# Nanobody substitutions at the interface with a Fulvivirga kasyanovii T9SS type A sorting domain-containing protein

Target sequence: KSGELSVFPNPTSGVLNIKQDGRFSRITIYNLMGQVVLAKDIVFQNEVVMLSFLQPGQYILELTGKSESVKLNIQKHR

Starting nanobody (VHH): QVQLQESGGGLVQAGGSLRVSCAASGRTVSDYNMAWFRQAPGKEREFLAAMLTSGIKVYGDSVRGRFTISRDYAKNSVDLQLDGLRPEDTAVYYCAAARGQFLTLLARGMDYWGQGTQVTVSS

Folding the sequences together gives this model.
Amino acid sequence: KSGELSVFPNPTSGVLNIKQDGRFSRITIYNLMGQVVLAKDIVFQNEVVMLSFLQPGQYILELTGKSESVKLNIQKHR
Amino acid sequence: QVQLQESGGGLVQAGGSLRVSCAASGRTVSDYNMAWFRQAPGKEREFLAAMLTSGIKVYGDSVRGRFTISRDYAKNSVDLQLDGLRPEDTAVYYCAAARGQFLTLLARGMDYWGQGTQVTVSS
């Protein structure tokens, strides 16, 4: 309910849904070499991020808020 | 330093439920970002759920809607309710903790680990 973060589907074929309670305001996606491959400000509790341009593989999704951040592993297939 | 001890694992039939518990000693559980991972034979540890110090709950997609993380202040524990269990959920379930406001929910991002509790789901 309140105070949740979820990222789905994972693995994804190119669409990533991010549900959060408004505490995060920015996403950054890195490849395994640590290079930024996408960065975007978010303002809504439900964000849709298109990743179809990325090669299949593993990536790190970072969500950044005012005083905290969290990194999650995501898999892009296809 | 915090010490973590998991309990509540066991054998359960598919469709069943278990509650695994991670008791902390030496420190209060609310002082840490607490996370549950699992590891099946031959696989890497998989992130399941976390309770951040801010109270935010984070769920991995494979368990979203089936597992529920909570704190139990009386037991100084972070618990994971496992519902709708499937044979694919069979694994050792590990509790982990990390300090700080910048959390990496990967095994290498955790500072402290418990010994694990076995969950076995039979068909």

The site centred on target strands spanning Gly3 to Phe8 and Ser69 to Asn73, with nearby loops including Arg23, Phe24 and Glu68. The nanobody's CDR2 formed backbone hydrogen bonds with the first strand and its CDR3 with the second. Numbering is sequential along each chain. All structures and binding outcomes were computed rather than measured. Each mutant was compared with the parent sequence, the best design up to that point.

## CDR2 and CDR3 along the target strands

Tyr59Glu (CDR2) with Phe102Met (CDR3) gave much lower predicted affinity. Tyr59 had packed against target Glu4 and paired with the Leu5 backbone, whereas Phe102 only grazed target Ser69. No reliable complex was obtained, but a glutamate beside target Glu4 could have been repelled.

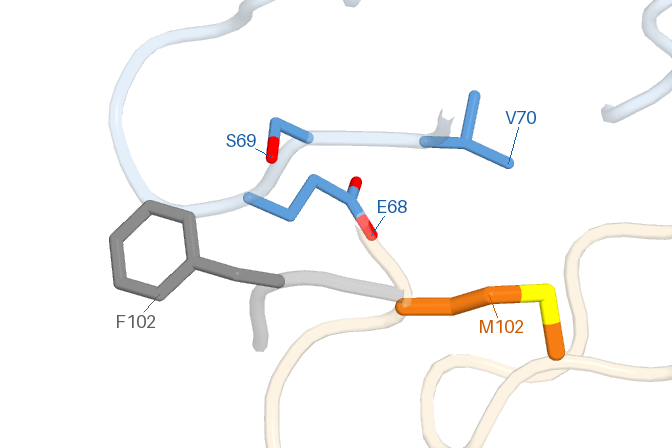
Phe102Met superposed on the parent pose near target Glu68, Ser69 and Val70, with the old side chain gray, the new one orange and target residues blue. The close-ups each come from a single predicted structure, whose polar contacts are dashed; only those that persist from model to model count as bonds in the text.

Leu52Tyr in CDR2 was predicted to weaken binding greatly. Leu52 had made only marginal contact with target Glu68, which did not explain why the mutant lacked a dependable pose. The ring may have been too bulky.

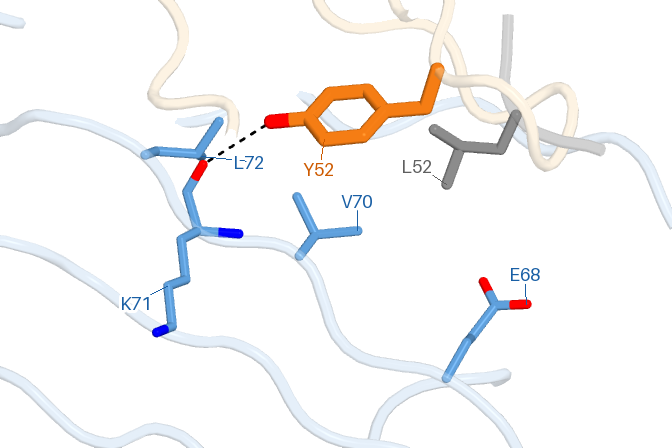
Leu52Tyr near target Glu68, Val70, Lys71 and Leu72.

Ser54Asp (CDR2) with Leu105Gln (CDR3) sharply lowered predicted affinity. Ser54 had hydrogen-bonded to target Arg23 and Glu68, and Leu105 had packed against target Val70 and Leu72. The pose became uncertain, possibly through repulsion from Glu68 or a polar amide on that hydrophobic patch.

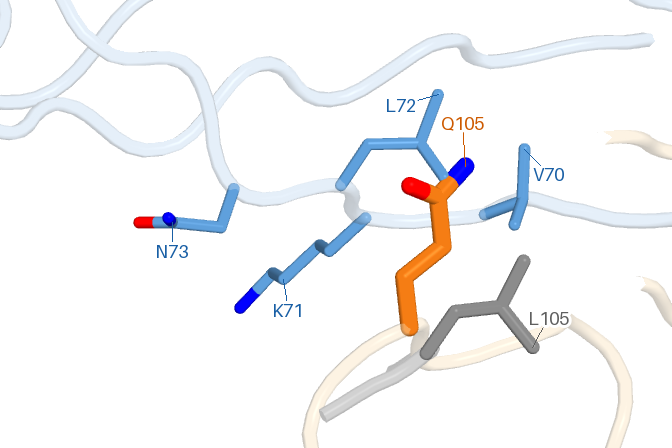
Leu105Gln superposed on the parent pose near target Val70 to Asn73.

Predicted affinity was lower for Ser54Thr with Tyr59Phe. These conservative changes added a methyl group near target Arg23 and Glu68 and removed a hydroxyl near target Glu4. The complex could not be modelled reliably, and their effects were not separable.

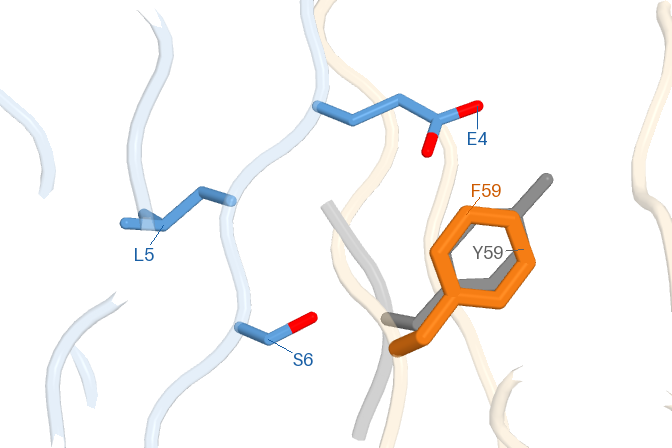
Tyr59Phe near target Glu4, Leu5 and Ser6.

Lys57Thr (CDR2) with Leu105Thr was predicted to weaken binding markedly, leaving no trustworthy pose. Lys57 had bonded to target Gly3 and Leu5 through its backbone, as threonine also could. The shorter, more polar Thr105 may have covered target Val70 and Leu72 poorly.

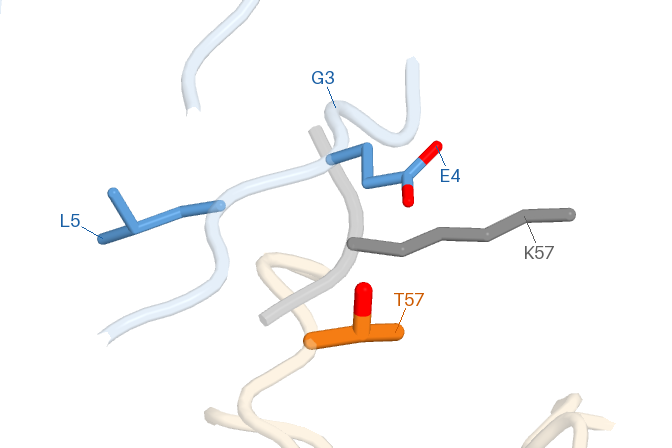
Lys57Thr near target Gly3, Glu4 and Leu5.

## CDR2 at the target N-terminus

Gly55Lys in CDR2 gave much higher predicted affinity. Gly55 had scarcely reached target Gly3, whereas Lys55 packed against target Ser2 and formed a backbone hydrogen bond with Gly3. Its long, flexible side chain probably suited this exposed chain end. This mutant became the parent sequence.

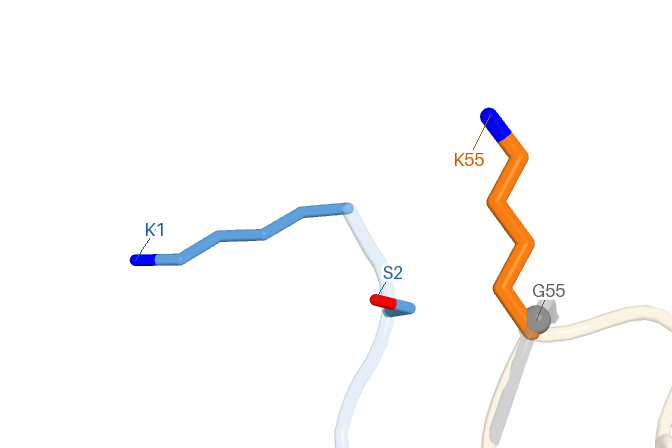
Gly55Lys near target Lys1 and Ser2.

Lys55Tyr with Thr104Gln (CDR3) lowered predicted affinity substantially. The substitutions replaced the side chains resting on target Ser2 and Lys71, respectively. With no reliable pose, the cause remained unclear.

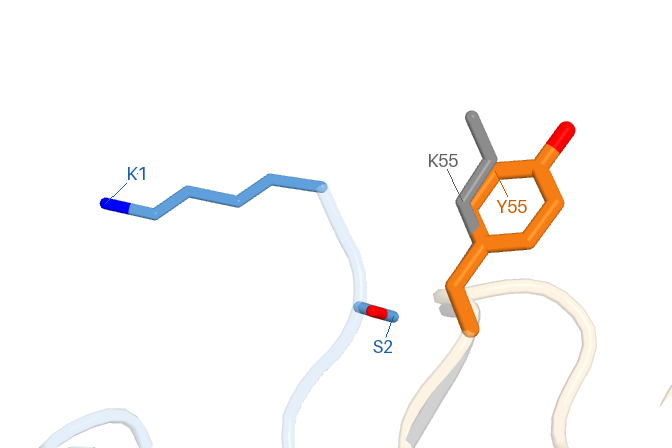
Lys55Tyr superposed on the parent pose near target Lys1 and Ser2.

Ile56Leu (CDR2) with Leu106Phe (CDR3) was predicted to strengthen binding. Leu56 retained isoleucine's packing against target Glu4, Arg23 and Phe24 and also reached Gly3 and Leu5. Phe106 extended its position's contact from target Asn73 to Ile60, Lys71 and Leu72, and binder Ser54 gained a hydrogen bond to target Arg23. Broader packing at either position may have helped, and both substitutions were carried forward.

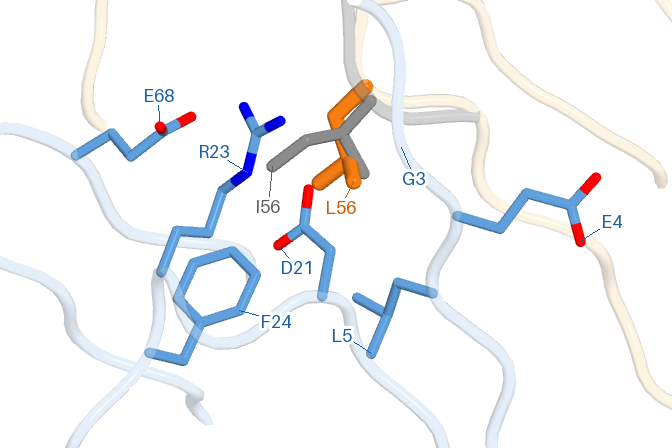
Ile56Leu near target Gly3, Glu4, Leu5, Arg23 and Phe24.

For Lys55Tyr with Val58Tyr, predicted affinity was far lower. Tyr55 still touched target Ser2, while Tyr58 spread beyond valine's contact with target Leu5 to Ser6, Val7 and Leu72, hydrogen-bonding to the Val7 backbone. Despite further new contacts, the binder lost hydrogen bonds from Ser54 to target Arg23 and from Tyr59 to target Leu5, and Gln101 left target Glu68. The added bulk may have disturbed strand pairing.

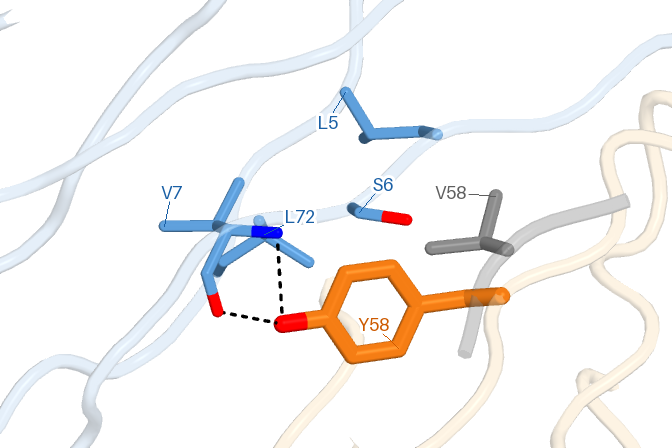
Val58Tyr near target Leu5, Ser6, Val7 and Leu72.

## CDR3 and CDR2 around target Glu68

Gln101Arg with Phe106Asn, both in CDR3, raised predicted affinity. Arg101 kept glutamine's packing on target Glu68 and backbone bond to Ser69, and added packing and a hydrogen bond at Ser67, which binder Phe102 now also touched. Its positive charge plausibly suited Glu68. Asn106 traded the ring's broad packing for a hydrogen bond to target Asn73. Neither effect was isolated, and both substitutions entered the parent sequence.

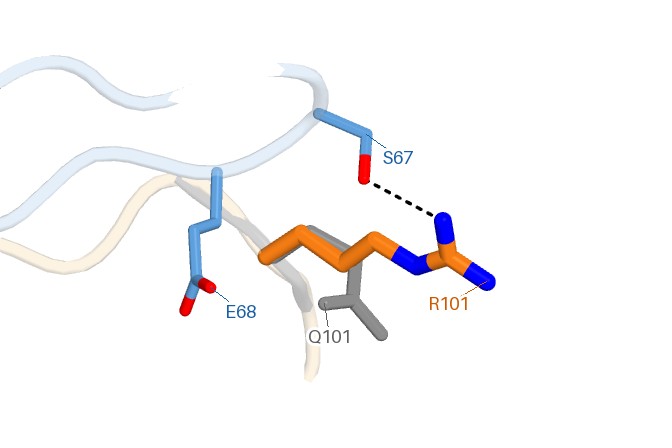
Gln101Arg near target Ser67 and Glu68.

Ser54Arg with Leu105Phe was predicted to weaken binding severely, and no dependable complex emerged. Arginine may have been too large for serine's place between target Arg23 and Glu68, or the ring may have fitted target Val70 and Leu72 less well than leucine.

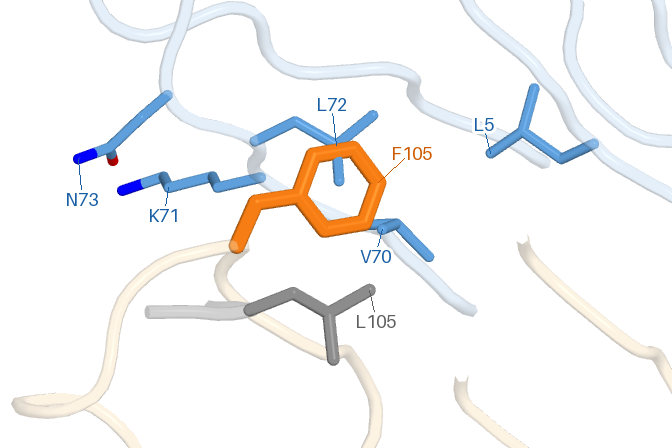
Leu105Phe superposed on the parent pose near target Leu5, Val70 and Leu72.

Lys55Gly with Arg101Pro gave far lower predicted affinity. Lys55 had packed against target Lys1 and Ser2, but glycine only brushed Ser2 and Gly3. Pro101 kept the contacts with target Glu68 and Ser69 but lost Ser67, and binder Phe102 no longer packed on Ser67 or Glu68. Shortening both side chains apparently loosened both loops.

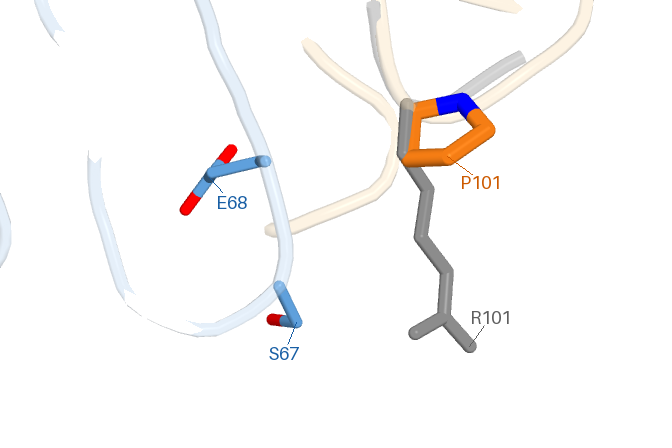
Arg101Pro near target Ser67 and Glu68.

## CDR2 between the target N-terminus and Arg23

Ser54Gly was predicted to weaken binding. Serine had hydrogen-bonded to target Arg23 and Glu68, whereas glycine kept only a backbone bond to Arg23. Binder Lys55 regained a backbone bond to target Gly3, but framework Phe47 and Arg64 lost their packing on target Leu72 and Ser6, respectively. The serine hydroxyl thus appeared to help position CDR2.

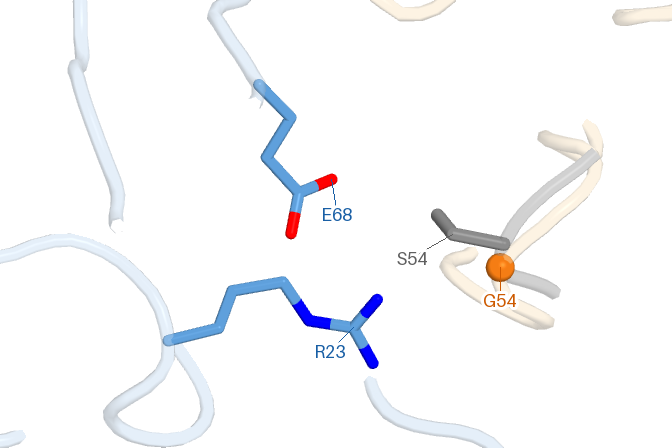
Ser54Gly near target Arg23 and Glu68.

Predicted affinity fell with Lys55Gly and Lys57Thr. Thr57 preserved backbone pairing with target Gly3 and Leu5 and added a hydrogen bond to the Gly3 backbone. Gly55, however, gave up the packing on target Lys1 and Ser2, and binder Phe47, Ser54 and Phe102 lost contacts with target Leu72, Glu68 and Ser67, respectively. The decline was consistent with undoing Gly55Lys.

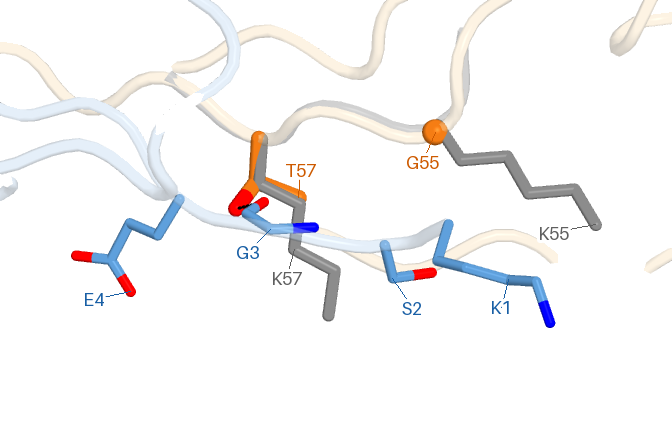
Lys57Thr and Lys55Gly near target Lys1 to Glu4.

Leu56Glu with Arg101Leu greatly reduced predicted affinity and left the pose uncertain. Glu56 brought a charge to the position that had packed against target Glu4, Leu5 and Phe24, while Leu101 could not supply arginine's side-chain hydrogen bonding near target Ser67. Either could have been costly.

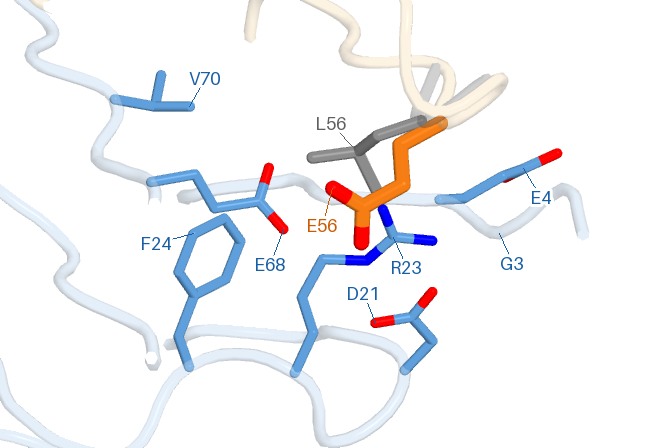
Leu56Glu superposed on the parent pose near target Glu4, Arg23 and Phe24.

Leu56Ile with Arg101Gly was predicted to weaken binding considerably, again without a reliable pose. Isoleucine had been accommodated in earlier parents, so suspicion fell more on removing the side chain that engaged target Ser67 and Glu68, although this was not tested alone.

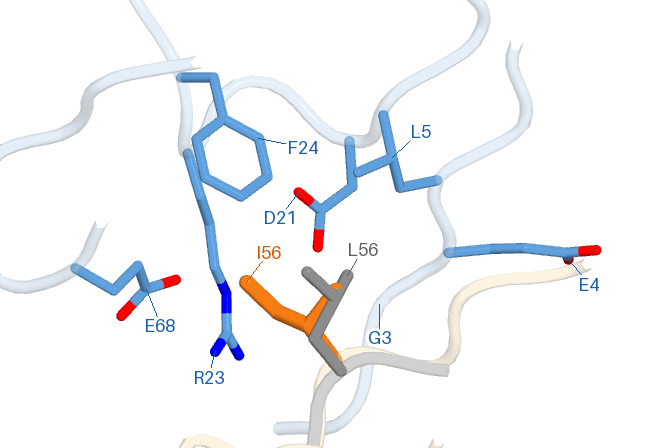
Leu56Ile near target Gly3, Glu4, Leu5, Arg23 and Phe24.

With Leu56Trp, predicted affinity was much lower. Leucine had fitted among target Gly3, Glu4, Leu5, Arg23 and Phe24. No credible complex was found with tryptophan, whose indole was probably too large for this space.

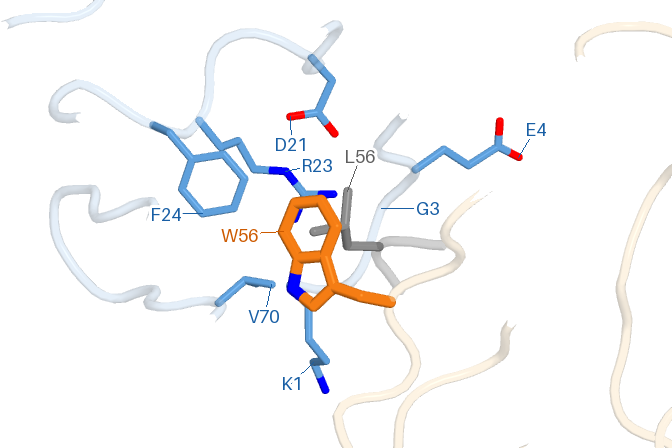
Leu56Trp near target Gly3, Glu4, Arg23 and Phe24.

## The whole interface

The best design carried Gly55Lys, Ile56Leu, Gln101Arg and Leu106Asn relative to the start. Its modelled interface was reliable, and its predicted affinity was much higher than that of the starting nanobody.

Final sequence: QVQLQESGGGLVQAGGSLRVSCAASGRTVSDYNMAWFRQAPGKEREFLAAMLTSKLKVYGDSVRGRFTISRDYAKNSVDLQLDGLRPEDTAVYYCAAARGRFLTLNARGMDYWGQGTQVTVSS

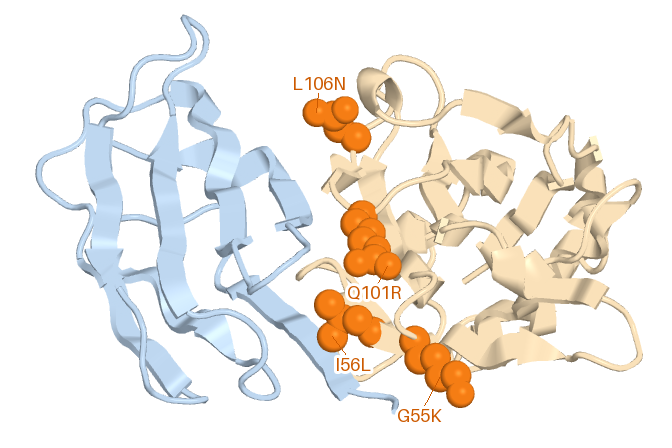
The final complex, with the target pale blue, the binder pale orange and the substituted side chains as orange spheres.

The predictions favored a binder that paired with both target strands: the backbones of binder Lys57 and Tyr59 with target Gly3 and Leu5, and those of Arg101, Leu103 and Leu105 with target Ser69 and Lys71. In CDR2, they favored a small hydroxyl at 54 between target Arg23 and Glu68, lysine at 55 along the target N-terminus, and a medium aliphatic side chain at 56 against target Phe24. In CDR3, the evidence came from paired substitutions, and pointed to a long polar side chain at 101 for target Ser67 and Glu68 and leucine at 105 for target Val70 and Leu72. Position 106 accommodated either packing or a hydrogen bond at target Asn73.

The predictions argued against large aromatic rings at binder positions 52 and 56, and against glycine at 54 or 55. Less directly, they disfavored tyrosine at 55 or 58, acidic residues at 54, 56 or 59, and replacement of Leu105. Added contacts did not ensure higher predicted affinity when existing ones were lost.